The target was a PRC-barrel domain-containing protein from Actinomycetes, of which the sequence used here may represent a single domain. The site under study consisted mainly of loops, with small contributions from strands and a helix.

The target sequence was: MSILVQDLNQWKSAPVLDVSDAKIGTLASVYVDAATDEWLFAAVETGVVGFKKAVLVPLDGAAVGRHDIRVAFSKETVKAAPSFGTDEELGPDDEPRIYVHYGMEYSPADTPSGRRLARR

The starting binder, a nanobody of 122 residues, was: QVQLVESGGGLVQPGGSLRLSCAASGFTSSIRVMGWYRQAPGKQRELVARFNTGGIINYADSVKGRFTISGDNAKNTVYLQMNSLKPEDTAVYYCNAEARIPYSPTLLEAYWGQGTQVTVSS

This is the structural model for those sequences.
């Protein structure tokens, strides 16, 4: 159980900053490994009122501060990632696309759904 | 208790040099990243320079070629050598350290110093 899972309500709407401290957006939710419950991605809400969208950014190497999260990726890289509606769930092909975008190796998990990610 | 203590700030003329130091103490987990950020009045905090234990160093474009980050592992200290200083370098400079969180394979916890003022003016 990671420290962030126990404090999720404390982190909702926290600023998510890029590697250079530029604001990407705010934390909307966390995607965890479906088998281990390890935090793998932050779902970051971006955009303006009426045109909100979410992008996923890896939490590998992310630094958790008192009231913010700084990720190890540039804002440019994150903004180029696949985006979703803020209430939209990931589709069957979204997981591998996100992994490819960040240069990560993907394999389906040994879970009932075949999915590696679960939304928290 | 974890402490990051900055020193070496001050007033300097344009074209001058300063060397900042940040001494880390009280860490019980390994430090994976150390770096310097700065904040000028009315502006957002921005990266100046950072490095990790893998040897990767990042500089802000505005300081490349003028600033050099270095570390002394024996003293848990990071330095920022600032040369060819310009008025736009005027800011509070903050030391940042990011250390492993126990039982997390990926996440780090961020720690910040109190800051040291650097002022570049004629």
């Amino acid at each position: 159980m990671s420290i962030l899972v126990q404090d999720l309500n404390q982190w909702k709407s926290a600023p998510v900053l890029d590697v250079s401290d530029a604001k990407i957006g705010t934390l909307a939710s966390v995607y965890v490994d479906a088998a281990t419950d390890e935090w793998l991605f932050a779902a970051v809400e971006t955009g303006v009122v009426g045109f909100k969208k979410a992008v996923l950014v890896p939490l590998d190497g992310a630094a958790v501060g008192r009231h913010d999260i700084r990720v190890a990726f540039s804002k440019e890289t994150v903004k180029a990632a696949p985006s979703f509606g803020t209430d939209e769930e990931l589709g069957p092909d979204d997981e591998p696309r996100i992994y490819v975008h960040y240069g990560m190796e993907y394999s389906p998990a040994d879970t009932p759904s075949g999915r590696r990610l679960a939304r928290r | 208790q974890v402490q990051l203590v900055e020193s070496g700030g001050g007033l300097v003329q344009p074209g001058g040099s300063l060397r900042l130091s940040c001494a880390a103490s009280g860490f019980t987990s390994s430090i994976r990243v150390m770096g310097w950020y700065r904040q000028a009045p009315g502006k957002q905090r921005e990266l100046v320079a950072r490095f990790n234990t893998g040897g990767i160093i990042n500089y802000a474009d505005s300081v490349k070629g003028r600033f050099t980050i270095s570390g002394d592992n024996a003293k848990n200290t990071v330095y920022l050598q600032m040369n060819s200083l310009k008025p736009e370098d005027t800011a509070v400079y903050y030391c940042n350290a990011e250390a492993r969180i126990p039982y997390s394979p990926t996440l780090l916890e961020a720690y910040w110093g109190q800051g040291t003022q650097v002022t570049v003016s004629s």

Residues were numbered sequentially along each chain, without an antibody numbering scheme. All structures and binding outcomes described here were computed, and none was measured.

In the starting model, the binder's CDR3 ran along the target from Leu59 to Val64, pairing backbone with backbone, while its framework and CDR2 met the target's Val19 to Asp21. The target's Arg70 was engaged by both framework and CDR3. Each variant was built on, and compared with, the best design so far, termed the working design.

The variant with glutamine in place of the binder's Asn96 was predicted to bind more weakly than the starting design. This CDR3 asparagine had formed a hydrogen bond with the target's Arg70, whereas the variant could not be placed reliably on the target. Glutamine keeps the amide on a longer side chain, which suggested that exact geometry mattered here.

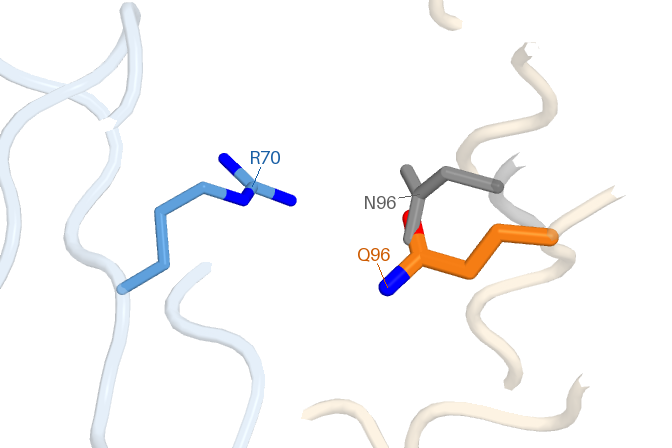
Glutamine (new side chain, orange) in place of Asn96 (old side chain, gray), with the target's Arg70 in blue. Dashes in these pictures mark polar contacts in a single prediction; the text goes by what most predictions agree on, which may be fewer bonds.

When arginine was introduced in place of Ile101 in CDR3, predicted binding weakened. The isoleucine had made no consistent contact with the target, and the variant yielded no dependable complex, so the contacts left the cost of this charged side chain unexplained.

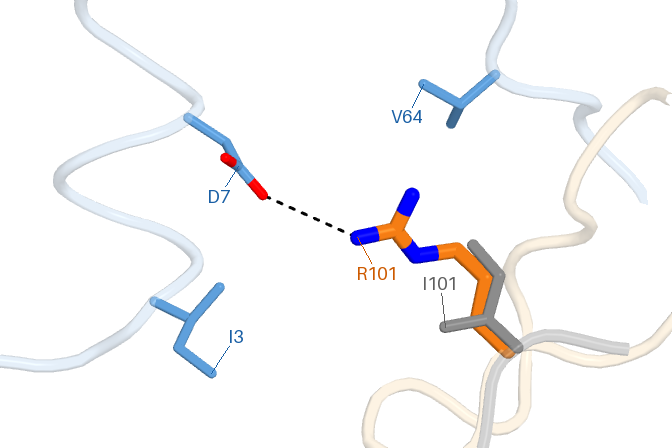
Arginine in place of Ile101, with the target's Ile3, Asp7 and Val64.

With isoleucine in place of Leu108, predicted binding fell sharply. This CDR3 leucine had rested on the target's Gly61 and Ala63 while its backbone bonded to that of Ala62 and Val64. No reliable binding mode remained. Isoleucine branches immediately beside the backbone, where it may have crowded the closely paired chains.

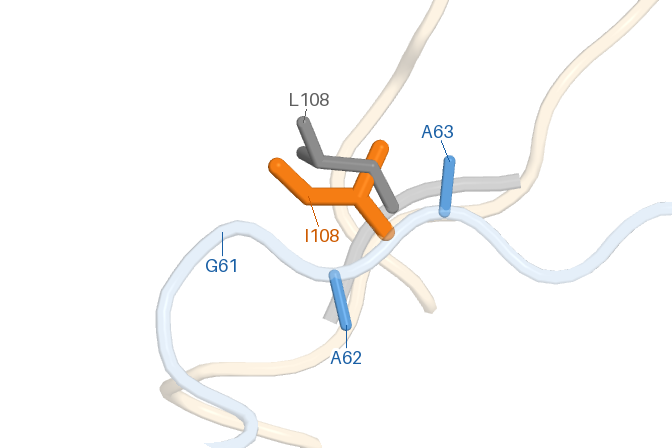
Isoleucine in place of Leu108, with the target's Gly61, Ala62 and Ala63.

Introducing phenylalanine in place of the neighbouring Leu107 was predicted to lower binding. The leucine had lain against the target's Leu59, and the variant's position on the target was uncertain. Both side chains are hydrophobic, so the size or rigidity of the ring seemed the likelier obstacle.

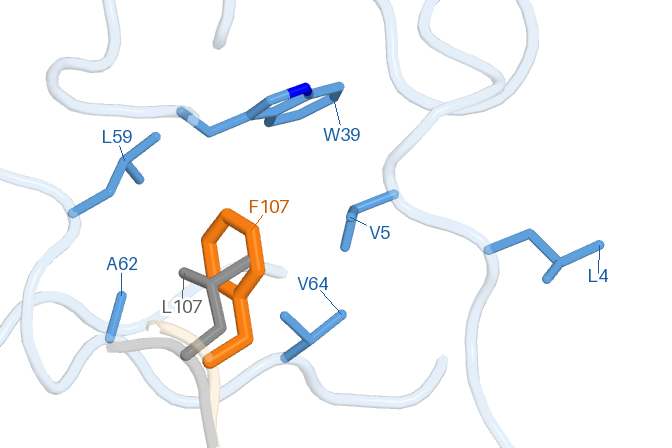
Phenylalanine in place of Leu107, with target residues including Trp39, Leu59 and Val64.

The variant with glycine in place of Ala110 was modelled as a weaker binder than the working design. The backbone of this CDR3 alanine had bonded to that of the target's Val64, but the variant had no well-defined complex. Glycine can make the same bond, although its flexibility may have made the necessary conformation harder to hold.

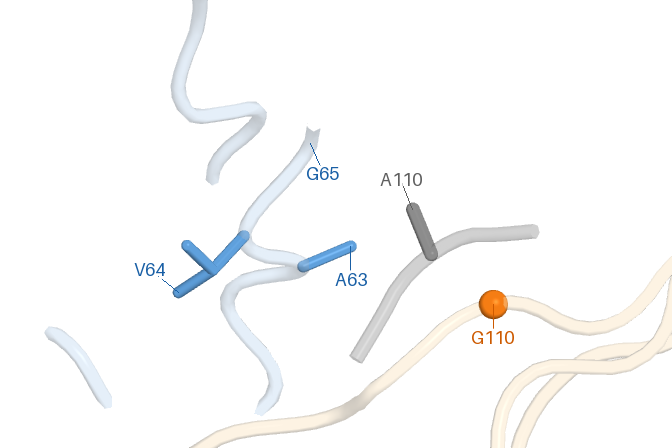
Glycine in place of Ala110, with the target's Ala63, Val64 and Gly65.

When leucine was put in place of Ala110, predicted binding stayed about the same. The backbone bond to Val64 survived, and the larger side chain added packing against the target's Ala63, Val64, Gly65 and Arg70. The binder's Arg45 also no longer lay near the like charge of Arg70. The position evidently had room for bulk without rewarding it, and alanine was retained.

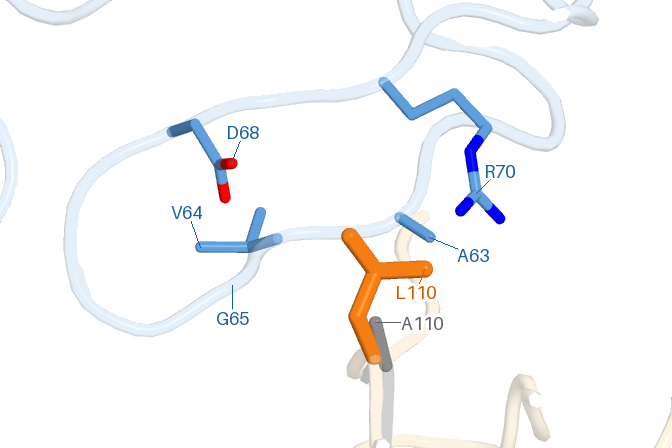
Leucine in place of Ala110, with the target's Ala63, Val64, Gly65, Asp68 and Arg70.

With aspartate in place of Gly54 in CDR2, predicted binding rose. Neither residue touched the target consistently, so the contacts did not account for the gain, though an effect on loop conformation or overall charge was possible. This variant became the working design.

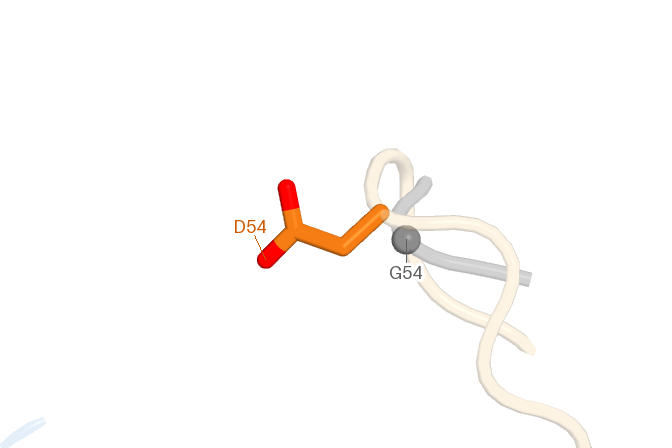
Aspartate in place of Gly54, with no target residue close enough to be drawn.

Introducing aspartate in place of Asn96 was predicted to lower binding greatly. A carboxylate might have been expected to turn the hydrogen bond with the target's Arg70 into a salt bridge, yet no credible complex emerged. Taken with the glutamine result, this suggested that both the length and the neutrality of asparagine mattered.

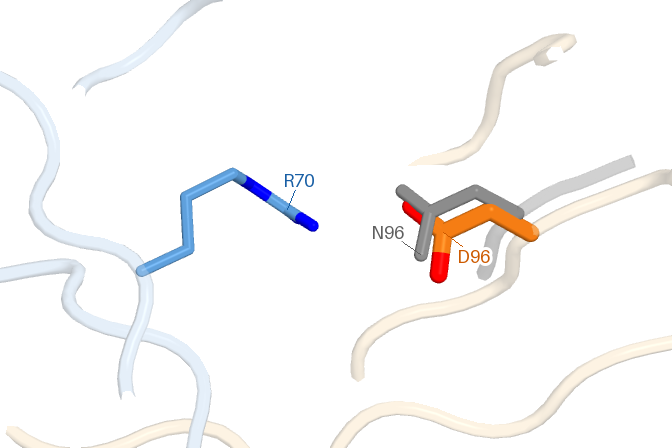
Aspartate in place of Asn96, with the target's Arg70.

The variant with arginine in place of Thr106 was predicted to bind about as well as the working design. This CDR3 threonine had contacted the target's Asp60 and made a backbone hydrogen bond with Gly61. Arginine kept that bond, lay against Glu38 and Leu40, and formed salt bridges with Glu38 and Asp60, while the binder's Ile101 gained contact with the target's Ser2. The charge suited this acidic patch, but the added contacts brought no net benefit, and the swap was not kept.

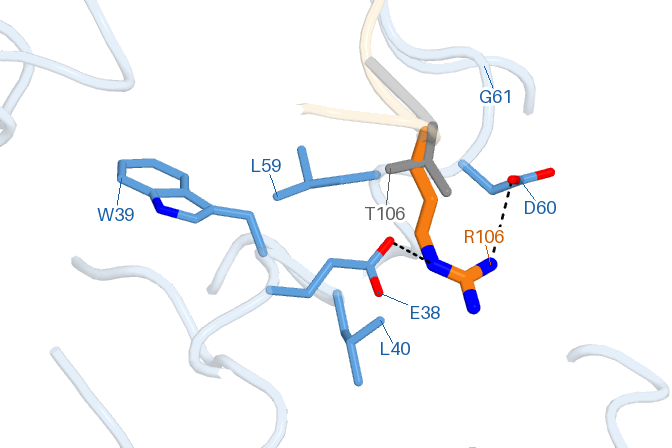
Arginine in place of Thr106, with target residues including Glu38, Leu40, Asp60 and Gly61.

When glutamate in place of Asn96 was combined with isoleucine in place of Glu109, predicted binding weakened markedly. In the working design, Asn96 had bonded to the target's Arg70, while Glu109, also in CDR3, had only grazed Val64. The variant could not be positioned with confidence. The loss agreed with the earlier swaps at position 96 but could not be assigned to either change alone.

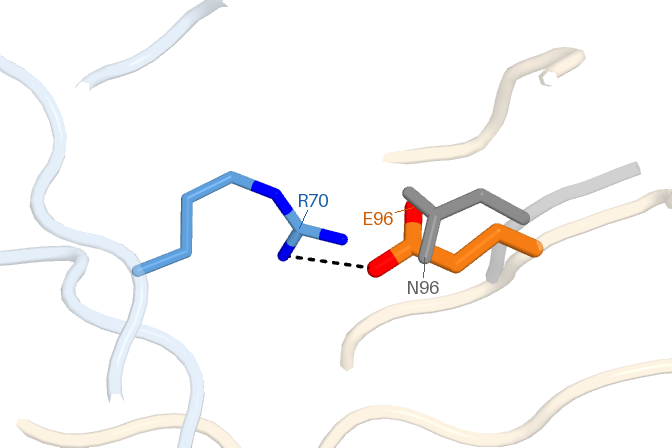
Glutamate in place of Asn96, with the target's Arg70.

With tryptophan in place of Leu107, predicted binding fell steeply. In the working design the leucine sat against the target's Leu4 and Leu59, whereas tryptophan left no reliable complex. The larger ring had thus fared worse than phenylalanine, consistent with a hydrophobic space of limited size.

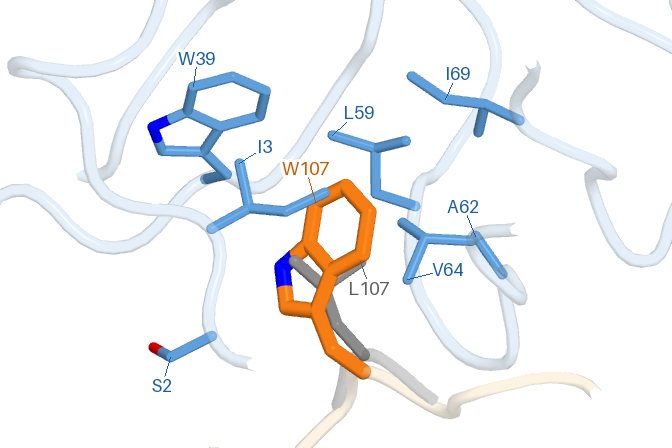
Tryptophan in place of Leu107, with target residues including Trp39, Leu59, Val64 and Ile69.

Introducing glutamate in place of Arg100 in CDR3 lowered predicted binding. The arginine had no persistent contact with the target. Glutamate lay against the target's Lys79 and formed a salt bridge with it, but the binder now sat differently on the target. The new charge pair therefore belonged to another, less favored arrangement.

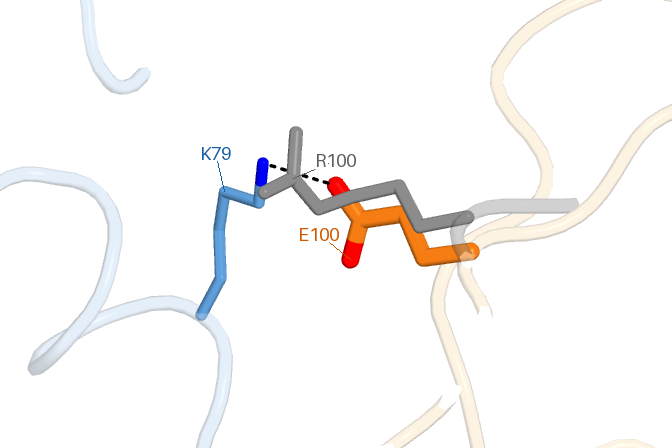
Glutamate in place of Arg100, with the target's Lys79 and the earlier binder laid onto the new pose.

The variant with aspartate in place of Glu98 and tyrosine in place of Ser104, both in CDR3, was predicted to be a stronger binder than the working design. The shorter acid preserved the contact with the target's Ala63 and the salt bridge with Arg70. Tyrosine packed against the target's Trp39, whereas serine had made no regular contact. Elsewhere, the binder's Trp112 lost contact with Arg70, and its Arg45 no longer lay close to that like charge. Aromatic packing and reduced repulsion were both plausible contributors, but neither swap was tested alone. Both were carried forward.

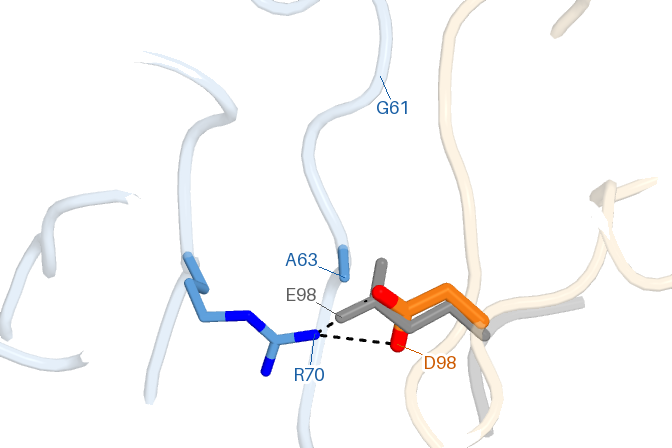
Aspartate in place of Glu98, with the target's Gly61, Ala63 and Arg70.

When glutamate was restored in place of Asp98, together with phenylalanine in place of Leu108, predicted binding weakened. Each new residue reproduced its predecessor's contacts, including the salt bridge with the target's Arg70 and the backbone bonds with Ala62 and Val64. The binder's Arg32 gained a hydrogen bond to the backbone of the target's Gly61. However, framework Tyr37 lost its hydrogen bonds to the target's Val19 backbone and Arg70, along with its packing on Arg70. This disturbance may have explained the decline, though it could not be traced to one swap.

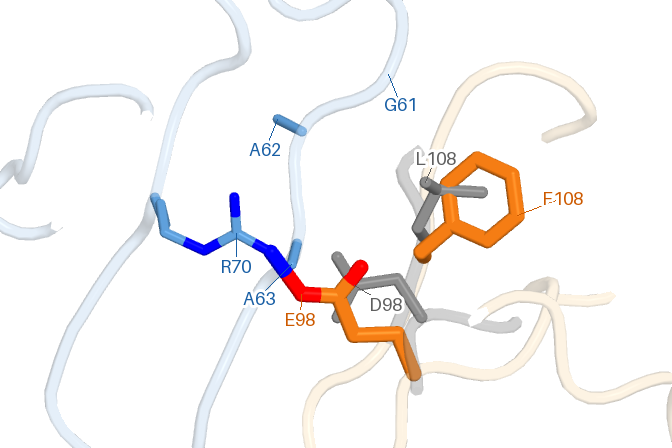
Phenylalanine in place of Leu108 and glutamate in place of Asp98, with the target's Gly61, Ala62, Ala63 and Arg70.

With serine in place of Thr106, predicted binding stayed level. Serine kept the contact with the target's Asp60 and the backbone bond with Gly61, but lacked the hydrogen bond that threonine made to the Trp39 backbone in this working design. That bond and the threonine methyl group appeared dispensable, and the working design was unchanged.

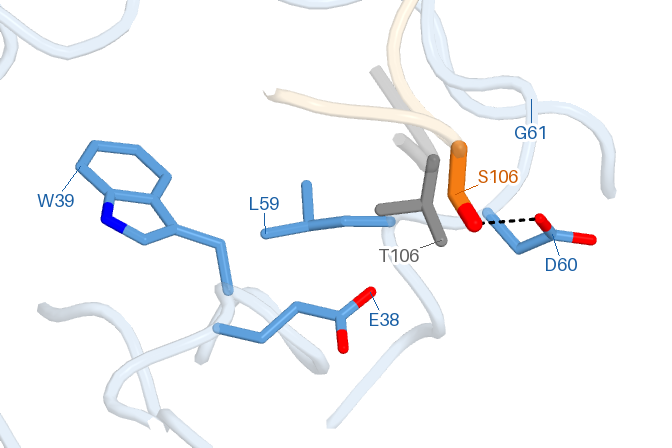
Serine in place of Thr106, with target residues including Trp39, Asp60 and Gly61.

Introducing tryptophan in place of Tyr104 and aspartate in place of Leu108 was predicted to lower binding severely. Tyrosine had lain on the target's Trp39, and leucine had covered Gly61 and Ala63 beside the backbone pairing. The variant had no trustworthy binding mode. A charge against that nonpolar surface was a plausible cause, although the larger ring at position 104 could also have been responsible.

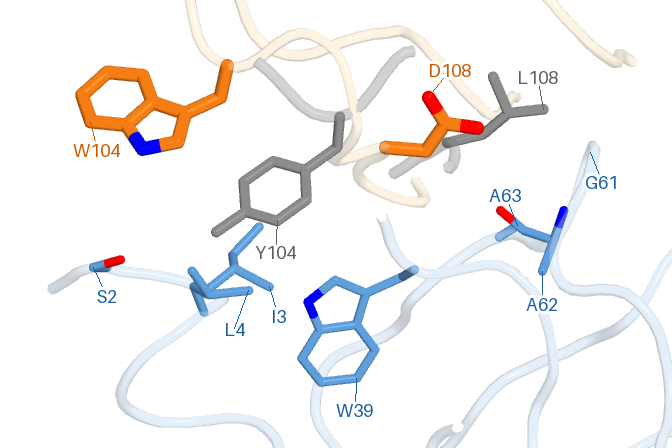
Tryptophan in place of Tyr104 and aspartate in place of Leu108, laid onto the earlier design's pose, with target residues including Trp39, Gly61 and Ala63.

The variant with proline in place of Glu109 was predicted to be a far weaker binder than the working design. Glutamate had only brushed the target's Val64, yet the variant produced no convincing complex. Proline restricts the backbone and lacks an amide hydrogen, so it probably distorted the segment in which the binder's Leu108 and Ala110 paired with the target.

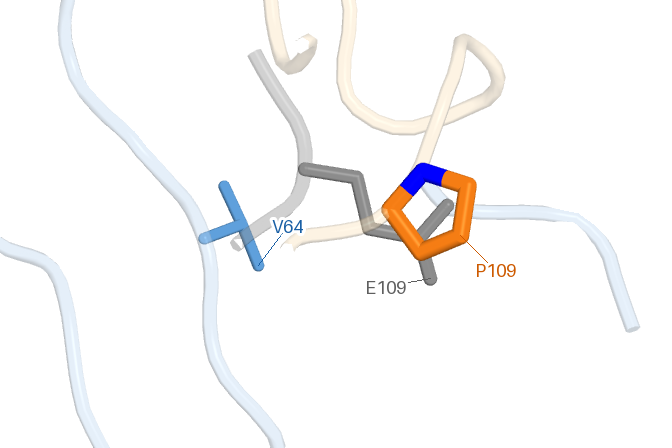
Proline in place of Glu109, laid onto the earlier design's pose, with the target's Val64.

When lysine was introduced in place of Thr106, predicted binding improved greatly. Lysine gave up the hydrogen bond to the target's Trp39 backbone but kept the Asp60 contact and the backbone bond with Gly61. It added packing against Glu38 and Leu40 and a salt bridge with Glu38. Positive charge alone seemed insufficient as an explanation, since arginine had brought no gain. The slimmer lysine may have fitted better, although arginine had been tested before positions 98 and 104 changed. The swap was kept.

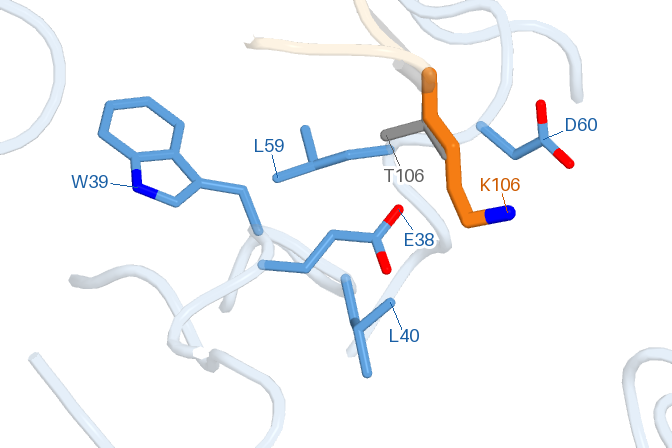
Lysine in place of Thr106, with the target's Glu38, Trp39, Leu40, Leu59 and Asp60.

This last variant was the best overall. It differed from the start by Asp54, Asp98, Tyr104 and Lys106, had a confidently modelled interface, and was predicted to bind far better.

Its sequence was: QVQLVESGGGLVQPGGSLRLSCAASGFTSSIRVMGWYRQAPGKQRELVARFNTDGIINYADSVKGRFTISGDNAKNTVYLQMNSLKPEDTAVYYCNADARIPYYPKLLEAYWGQGTQVTVSS

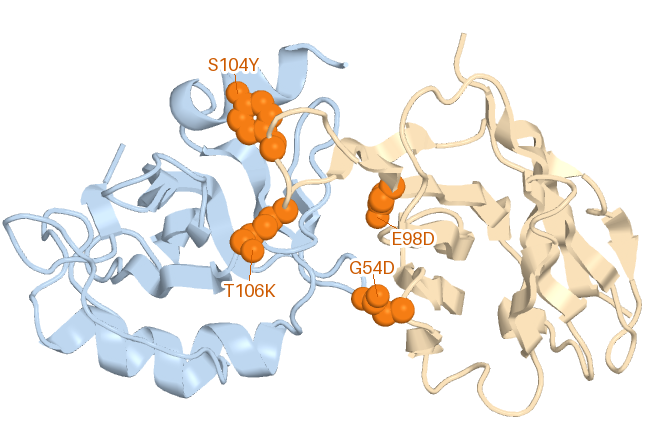
The final complex, with the target in pale blue, the binder in pale orange and the side chains that differ from the start as orange spheres.

Overall, the predictions favored a CDR3 whose residues 106, 108 and 110 paired with the target's backbone from Gly61 to Val64. Along this segment they favored lysine at 106 against the target's Glu38, Leu40 and Asp60, leucine at 107 against Trp39 and Leu59, leucine at 108 over Gly61 and Ala63, and alanine or leucine at 110. In the final model, the binder's Tyr104 and Ile101 added nonpolar packing around the target's Met1, Val5 and Trp39, and its Glu109 bonded to the Ser2 backbone. The target's Arg70 was met by an acid at 98 and by framework Tyr37, which joined the binder's Arg45, Leu47 and Arg50 in holding the target's Val19 to Asp21. Asparagine at 96 and aspartate at 54 were also preferred, though neither made a steady target contact in the final model.

The predictions disfavored aromatic rings at 107, isoleucine at 108, proline at 109, glycine at 110, arginine at 101, glutamate at 100 and every replacement tried for Asn96. Additional contacts did not by themselves improve predicted binding, and the favored designs were those that preserved the backbone pairing and framework contacts while fitting suitable side chains beside them.